User: The target is a pyridoxamine 5'-phosphate oxidase N-terminal domain-containing protein from Phycisphaerae: MVIPESAKKFMDHKPVIAFATCDQQGIPNVAPMLQYWWYNENTLVIGDFFMKMTRKNIEQNPMASFCCWDSQTQEAYKFSGPARYTTQGPEYDMANNNMRQKKPDKNYKGVVIMTITHVYDMKSGPTAGNLISG

The starting design is an 84-residue minibinder: GINEDFTPEEFRALLERLEKMIDEGGSLAELKAIYKVLQELYEHFVDKLMDDDMDEAEAFGYVMLAARAQNLANRAKKLIEKRQ

Predicted starting complex, target first:
């Protein structure tokens, strides 16, 4: 699956993502995330300093969704796919290396690794809600 | 520079003032100065998010401050580019 270039370019501006997870009973949690990077063309890595419920939910139920938007340009996207949590490995190393360019003595507690399987255009108008990849 | 001792409420007020200055237009030099301050604020808020003593509610506040600074910086950058 290839994430459309328009969605990738939008994410390059580092919008806050509203990151949703749920437990096995379907009780949802939503938290804003700002510290994220693409590991490859369909894998997003999110650094963890403060995750409590997000981590707990992913460890029970390895699925996530998030949305992001820019109210000035009206661009908006929704992403979904499986997610996992790890405290080691190449995705964790990449996130720490990126952070250490500004904070050389810090490591994340871990990372969420999300494989994007569906991308939706959420821009207000006739294409809102359209699946654009997946 | 920015006053790193500001409370989150004081930072919100600063961001509101900077937004009004962007909306008023100002000179190119003023817009560039505002842009630089907004970049410094963004970096400060990201730095606070690396403080492992912060609870989740405090972290949420700093994420929102960072997002606001970034949005305003992007707006200022567009105005600077338009005038160049």
């Amino acid at each position: 699956m290839v994430i459309p270039e328009s969605a990738k370019k939008f994410m390059d501006h580092k919008p806050v993502i509203a990151f949703a997870t749920c437990d096995q009973q379907g009780i949802p949690n939503v938290a804003p995330m700002l510290q994220y990077w693409w590991y490859n063309e369909n894998t997003l890595v999110i650094g963890d300093f403060f995750m409590k419920m997000t981590r707990k939910n992913i460890e029970q139920n390895p699925m996530a969704s998030f949305c992001c938007w820019d109210s000035q340009t009206q661009e908006a996207y929704k992403f979904s796919g499986p997610a996992r949590y790890t405290t080691q490995g190449p995705e964790y190393d990449m996130a720490n290396n990126n952070m250490r360019q500004k904070k050389p003595d810090k490591n994340y507690k871990g990372v969420v690794i999300m494989t994007i399987t569906h991308v939706y255009d959420m821009k207000s108008g006739p294409t809102a809600g359209n699946l654009i990849s997946g | 520079g920015i006053n790193e001792d500001f409370t989150p409420e004081e930072f919100r007020a600063l961001l509101e003032r900077l937004e009004k200055m962007i909306d008023e237009g100002g000179s190119l030099a003023e817009l560039k100065a505002i842009y630089k301050v907004l970049q410094e604020l963004y970096e400060h808020f990201v730095d606070k998010l690396m403080d492992d003593d912060m609870d989740e509610a405090e972290a949420f506040g700093y994420v929102m401050l960072a997002a606001r600074a970034q949005n305003l910086a992007n707006r200022a950058k567009k105005l600077i580019e338009k005038r160049q």

Where do they meet?

Reply: The binder uses its second and third helices and the loop between them. They cover a hydrophobic patch on the target, including Val16, Pro32, Phe49, Phe50 and Met99, bordered by Lys14, Lys102, Lys103 and Lys106. All structures and binding effects here come from computation, not measurement. Each round compares a substitution with the reference, the best design so far.

User: Is D47Y a neutral change as far as binding goes?

Reply: Yes, it is predicted to be neutral. The binder's Asp47, in helix 2, rests against the target's Lys103, and tyrosine does the same. Trading the acid for a ring brings no new partner.

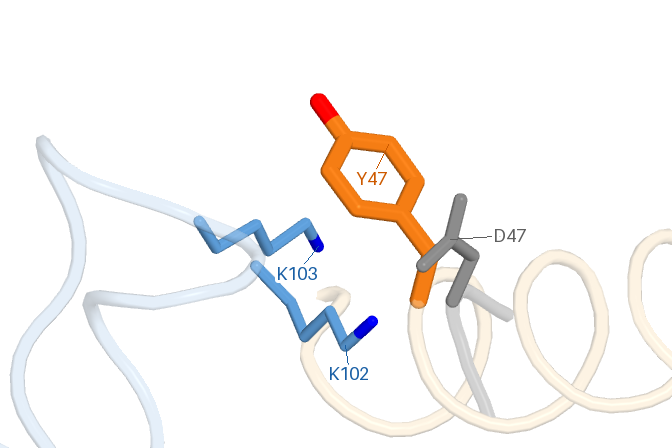
D47Y near Lys102 and Lys103, with the old side chain in gray, the new one in orange and target residues in blue. These views use one predicted model apiece and draw its polar contacts as dashes; the description keeps to bonds found in a majority of the models.

User: Where does V63I land relative to the reference?

Reply: On par, in the prediction. The binder's Val63, in helix 3, packs against the target's Val16 and Pro32. Isoleucine keeps both contacts, so its extra carbon seems tolerated but unrewarded.

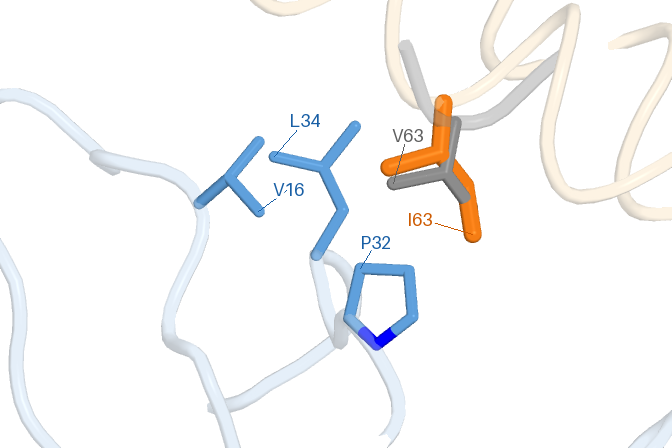
V63I with the target's Val16, Pro32 and Leu34.

User: Suppose Q70E were introduced. What would happen to binding?

Reply: Probably little change, by the model. The binder's Gln70, in helix 3, hydrogen-bonds to the backbone of the target's His13 and lies against Lys14. Glutamate only grazes them, and the binder's Ala67 loses the target's Val16. Those contacts appear to matter little here.

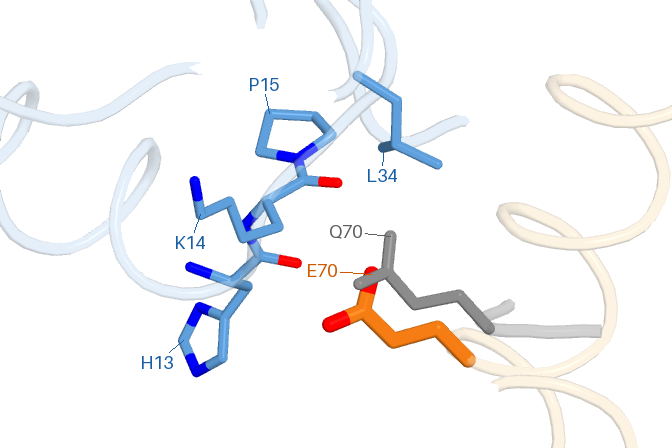
Q70E with the target's His13, Lys14, Pro15 and Leu34.

User: Judge the A67E variant: does binding drop?

Reply: No, predicted binding holds steady. Alanine and glutamate at this helix 3 position both touch the target's Val16. Glutamate's methylene groups may supply the packing while its charge stays clear.

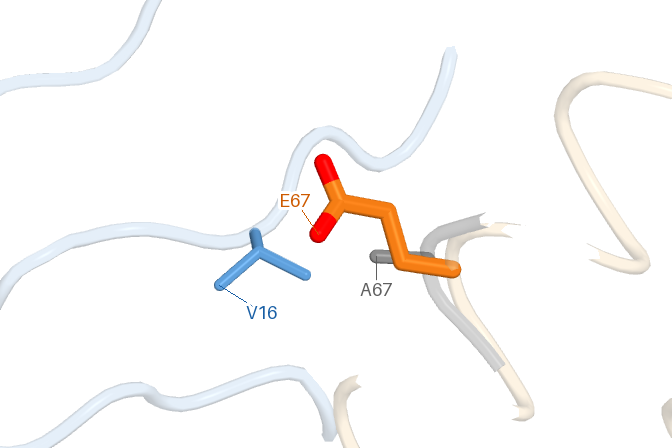
A67E beside the target's Val16.

User: Is L49Q neutral for binding?

Reply: Yes, as modelled. The binder's Leu49, in helix 2, packs against the target's Phe50, whereas glutamine merely brushes Gln35, Phe49 and Phe50. The binder's Met54 also leaves Phe50, but its Phe60 picks up that ring and the target's Ala31, which may compensate.

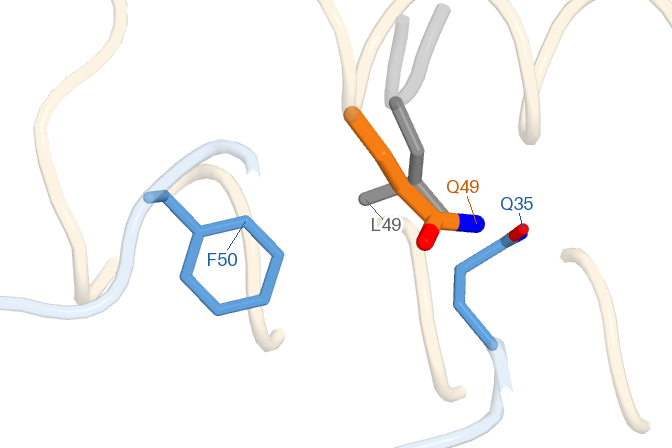
L49Q with the target's Gln35 and Phe50.

User: Where does V63T land against the reference?

Reply: The prediction puts it level. Threonine has roughly valine's shape and keeps the contacts with the target's Val16 and Pro32, despite its hydroxyl. A salt bridge also appears between the binder's Asp51 and the target's Lys106, with no net gain.

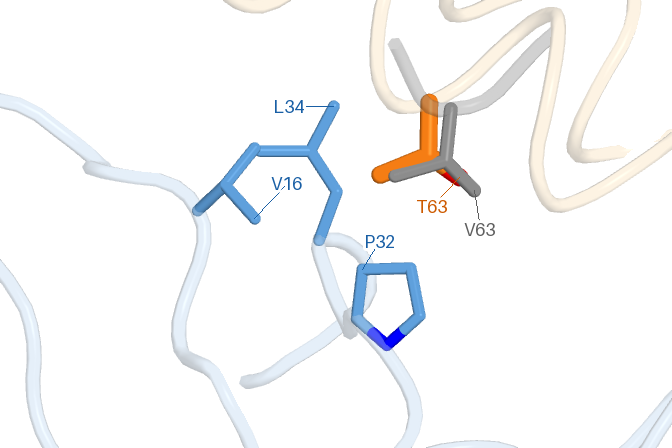
V63T with the target's Val16, Pro32 and Leu34.

User: What would R75L do to binding?

Reply: Very little, the model suggests. The binder's Arg75, in helix 3, leans on the target's Gln72, which the shorter leucine hardly reaches. Meanwhile the binder's Gln70 gains a hydrogen bond to the backbone of the target's Lys14.

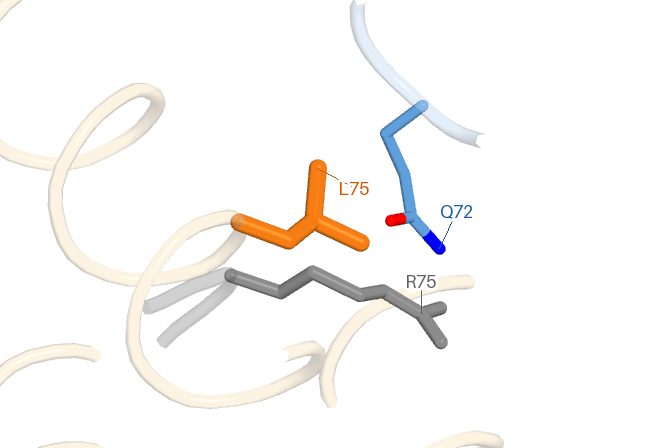
R75L beside the target's Gln72.

User: Does binding drop with Y42R?

Reply: No, it is expected to hold. The binder's Tyr42, in helix 2, only skims the target's Leu34. Arginine lies against the target's Lys14 and hydrogen-bonds to its backbone, while the binder's Met54 loses the target's Phe50. Gain and loss may cancel.

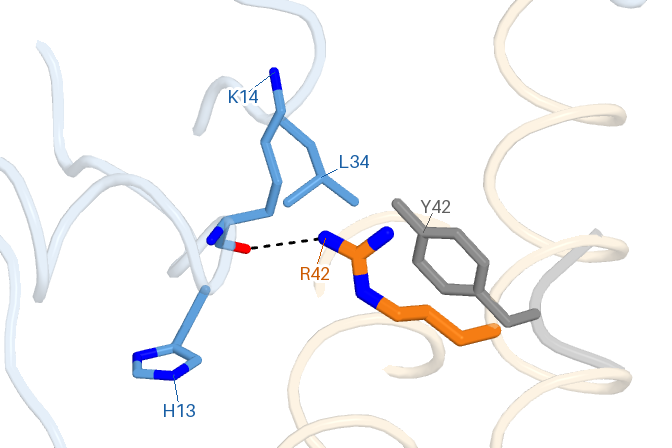
Y42R with the target's His13, Lys14 and Leu34.

User: Is E43I a neutral change?

Reply: Yes, the computed outcome is about the same. The binder's Glu43, in helix 2, forms a salt bridge with the target's Lys102, and isoleucine makes no lasting contact. That ion pair seems dispensable in this design, perhaps because water competes for both charges.

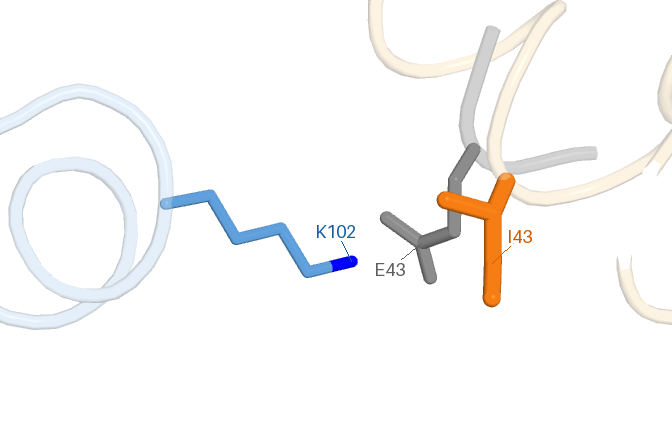
E43I beside the target's Lys102.

User: Where does K78M land?

Reply: On par with the reference, as predicted. The binder's Lys78, in helix 3, just grazes the target's Thr73, and methionine just grazes Gln72. Neither engages much, so the starting design remains the reference.

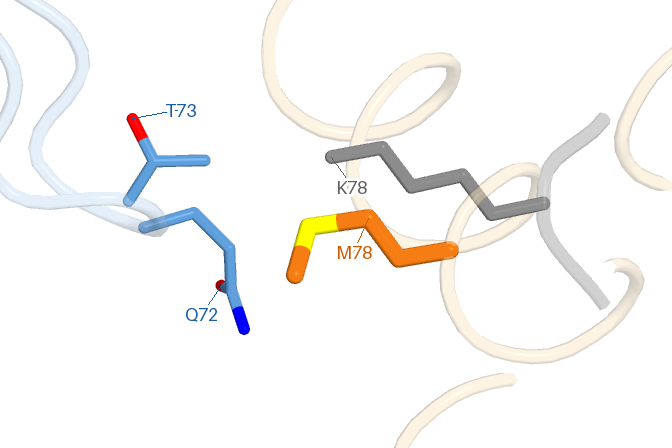
K78M with the target's Gln72 and Thr73.

User: Suppose D47R were introduced. What then?

Reply: Predicted binding would scarcely move. Arginine rests on the target's Lys102, where aspartate touches Lys103. The binder's Val46 also reaches Lys102, and its Asn71 hydrogen-bonds to the target's Gln72. These additions might offset placing a positive charge beside lysines.

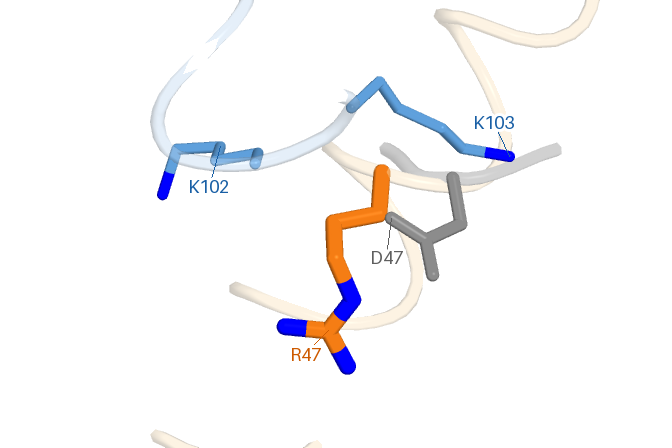
D47R with the target's Lys102 and Lys103.

User: Judge the M54L variant: does binding drop?

Reply: No, predicted binding climbs sharply, and M54L becomes the reference. The binder's Met54, in the loop, packs against the target's Phe50, yet leucine has no persistent target contact.

The gains come elsewhere. The binder's Tyr42 now packs against the target's Leu34 and hydrogen-bonds to Gln35, and its Glu43 makes a backbone hydrogen bond with the target's Lys103. Glu43 gives up its salt bridge to Lys102, and the binder's Asp47 and Met50 leave Lys103. The benefit looks indirect, perhaps because the altered loop lets helix 2 settle better.

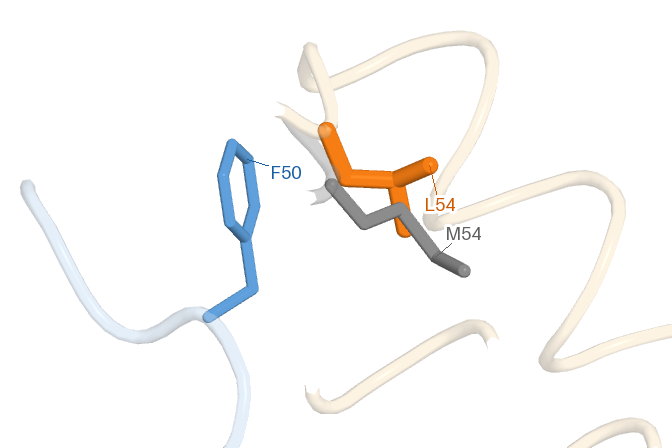
M54L with the target's Phe50.

User: On this reference, is V63T neutral?

Reply: No, it is predicted to be strongly detrimental. Valine here packs against the target's Pro32, while threonine touches Val16 instead. The binder's Tyr42 loses Leu34 and Gln35, and its Glu43 trades the backbone bond with Lys103 for the earlier Lys102 salt bridge. The binder's Met50 returns to Lys103.

This largely undoes the contact changes from M54L. The newer arrangement apparently needs a nonpolar contact at Pro32, whereas the starting one tolerates the same substitution.

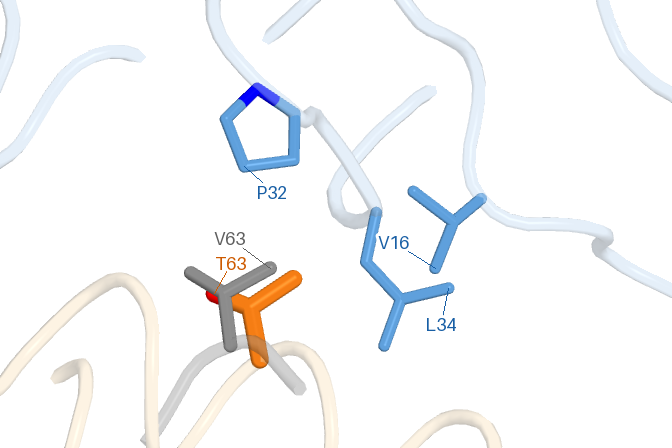
V63T in the M54L design, with the target's Val16, Pro32 and Leu34.

User: Where does Q70K land relative to the reference?

Reply: Above it in the prediction, so Q70K joins M54L. The binder's Gln70 hydrogen-bonds to the backbone of the target's Lys14. Lysine packs along Lys14 and Val16 and bonds to the backbone of Leu34. Its long hydrocarbon stem and terminal amine plausibly suit a spot offering both nonpolar surface and a backbone carbonyl.

Salt bridges also form from the binder's Asp51 and Lys78 to the target's Lys106 and Asp70, respectively. The binder's Glu43, Asp52 and Ala59 lose their respective contacts with the target's Lys102, Lys109 and Phe50.

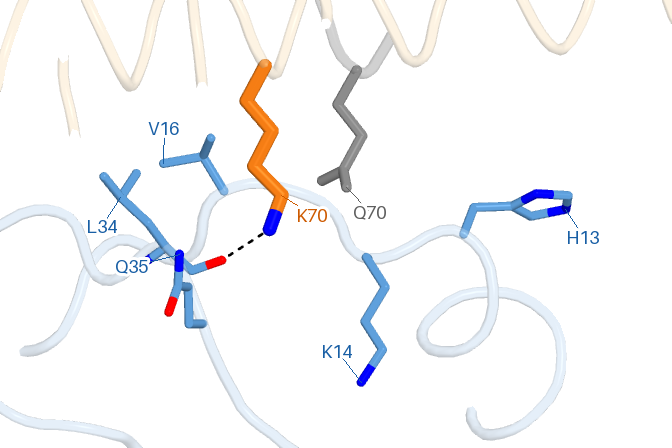
Q70K with the target's His13, Lys14, Val16, Leu34 and Gln35.

User: What would happen to binding with V46A?

Reply: It is predicted to weaken greatly. The binder's Val46, in helix 2, packs against the target's Phe49 and Lys103, and alanine holds neither. The binder shifts, breaking its Tyr42 bond to Gln35 and its Glu43 backbone bond and salt bridge with Lys103. New contacts from the binder's Leu49 and Met50 do not make up for it. Valine's bulk probably helps seat the helix.

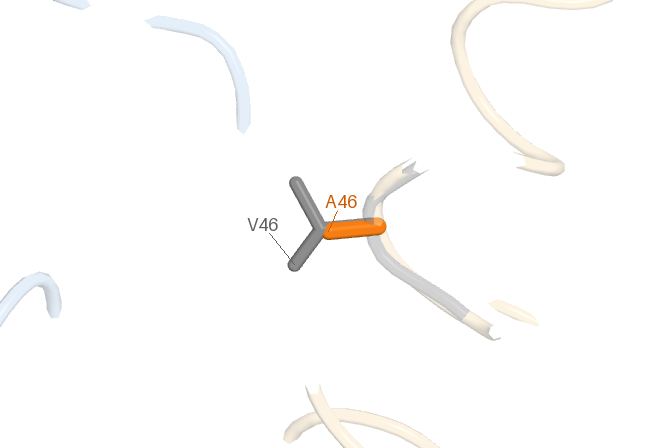
V46A, with the old binder laid onto the new pose and no target residue close enough to draw.

User: Judge E43Y: does binding drop?

Reply: Yes, it drops steeply in the model. The binder's Glu43 now holds the target's Lys103 through both a salt bridge and a backbone hydrogen bond, whereas tyrosine simply rests on Lys102. The binder's Val46 also loses Lys103, though its Asp47 gains it. Unlike in the E43I round, the glutamate is part of a network, which may be why replacing it costs so much.

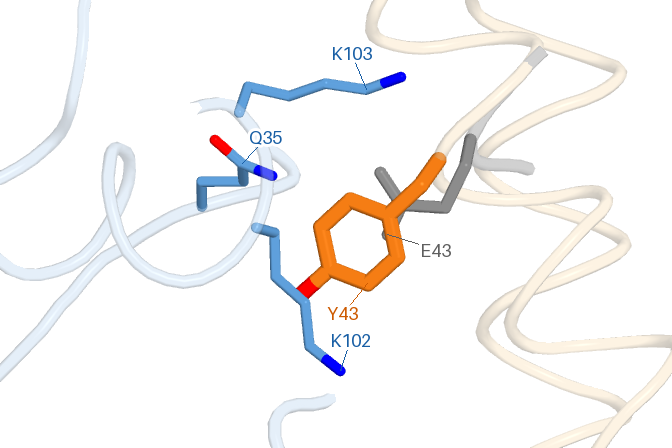
E43Y with the target's Gln35, Lys102 and Lys103.

User: Is F60D neutral as far as binding goes?

Reply: No, it is predicted to be beneficial, and it is carried into the reference. Neither phenylalanine nor aspartate at this helix 3 position keeps a stable contact with the target, so the contacts do not explain the gain. Removing an idle hydrophobic ring or adding negative charge opposite a lysine-rich site might help, but both are guesses.

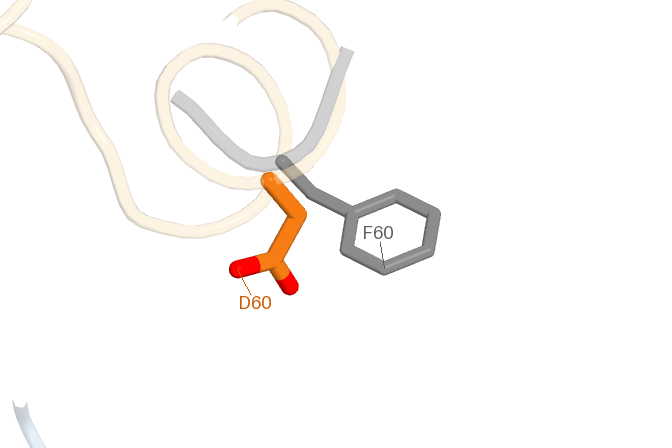
F60D, with no target residue close enough to draw.

User: Where does Y42H land relative to the reference?

Reply: Far below it, by prediction. The binder's Tyr42 packs against the target's Leu34 and hydrogen-bonds to Gln35, and the shorter histidine keeps neither contact. The binder moves, its Glu43 losing the target's Lys103 and its Val46 losing Phe49, although its Met50, Asp52 and Leu54 find new partners. Tyrosine seems to have become an anchor since the Y42R round, when it hardly touched the target.

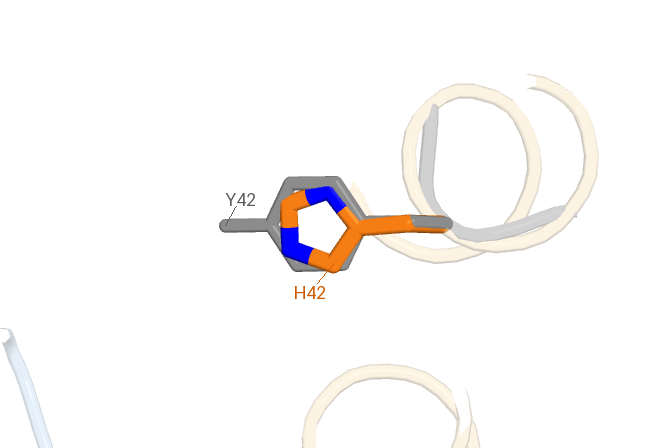
Y42H, with the old binder laid onto the new pose and no target residue close enough to draw.

User: Which design is best overall?

Reply: The one carrying M54L, F60D and Q70K. It is predicted to bind far better than the start, with a confidently modelled interface: GINEDFTPEEFRALLERLEKMIDEGGSLAELKAIYKVLQELYEHFVDKLMDDDLDEAEADGYVMLAARAKNLANRAKKLIEKRQ

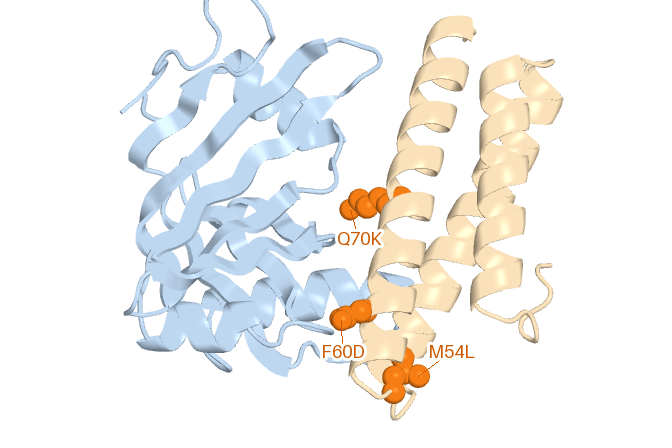
The final complex, with the target in pale blue, the binder in pale orange and side chains that differ from the start as orange spheres.

User: What does this target want from a binder?

Reply: On helix 2, the predictions favor tyrosine at 42 to span the target's Leu34 and Gln35, glutamate at 43 for Lys102 and Lys103, and valine at 46 against Phe49 and Lys103. The binder's Leu49 and Met50 cover the target's Phe49, Phe50 and Met99, while its Asp47 and Asp51 pair with Lys103 and Lys106, though none of these four is shown to be essential.

On helix 3, they favor nonpolar valine at 63 against the target's Pro32 and Phe50, and lysine at 70 reaching across Val16 to the backbone of Leu34. Leucine at 54 and aspartate at 60 help without steady target contact. Positions 47, 49, 67, 75 and 78 tolerate the substitutions tried, but only in the starting design.

Once the binder sits in its improved arrangement, the predictions argue against shortening the side chains at 42 or 46, swapping the acid at 43 for an aromatic ring, or making 63 polar.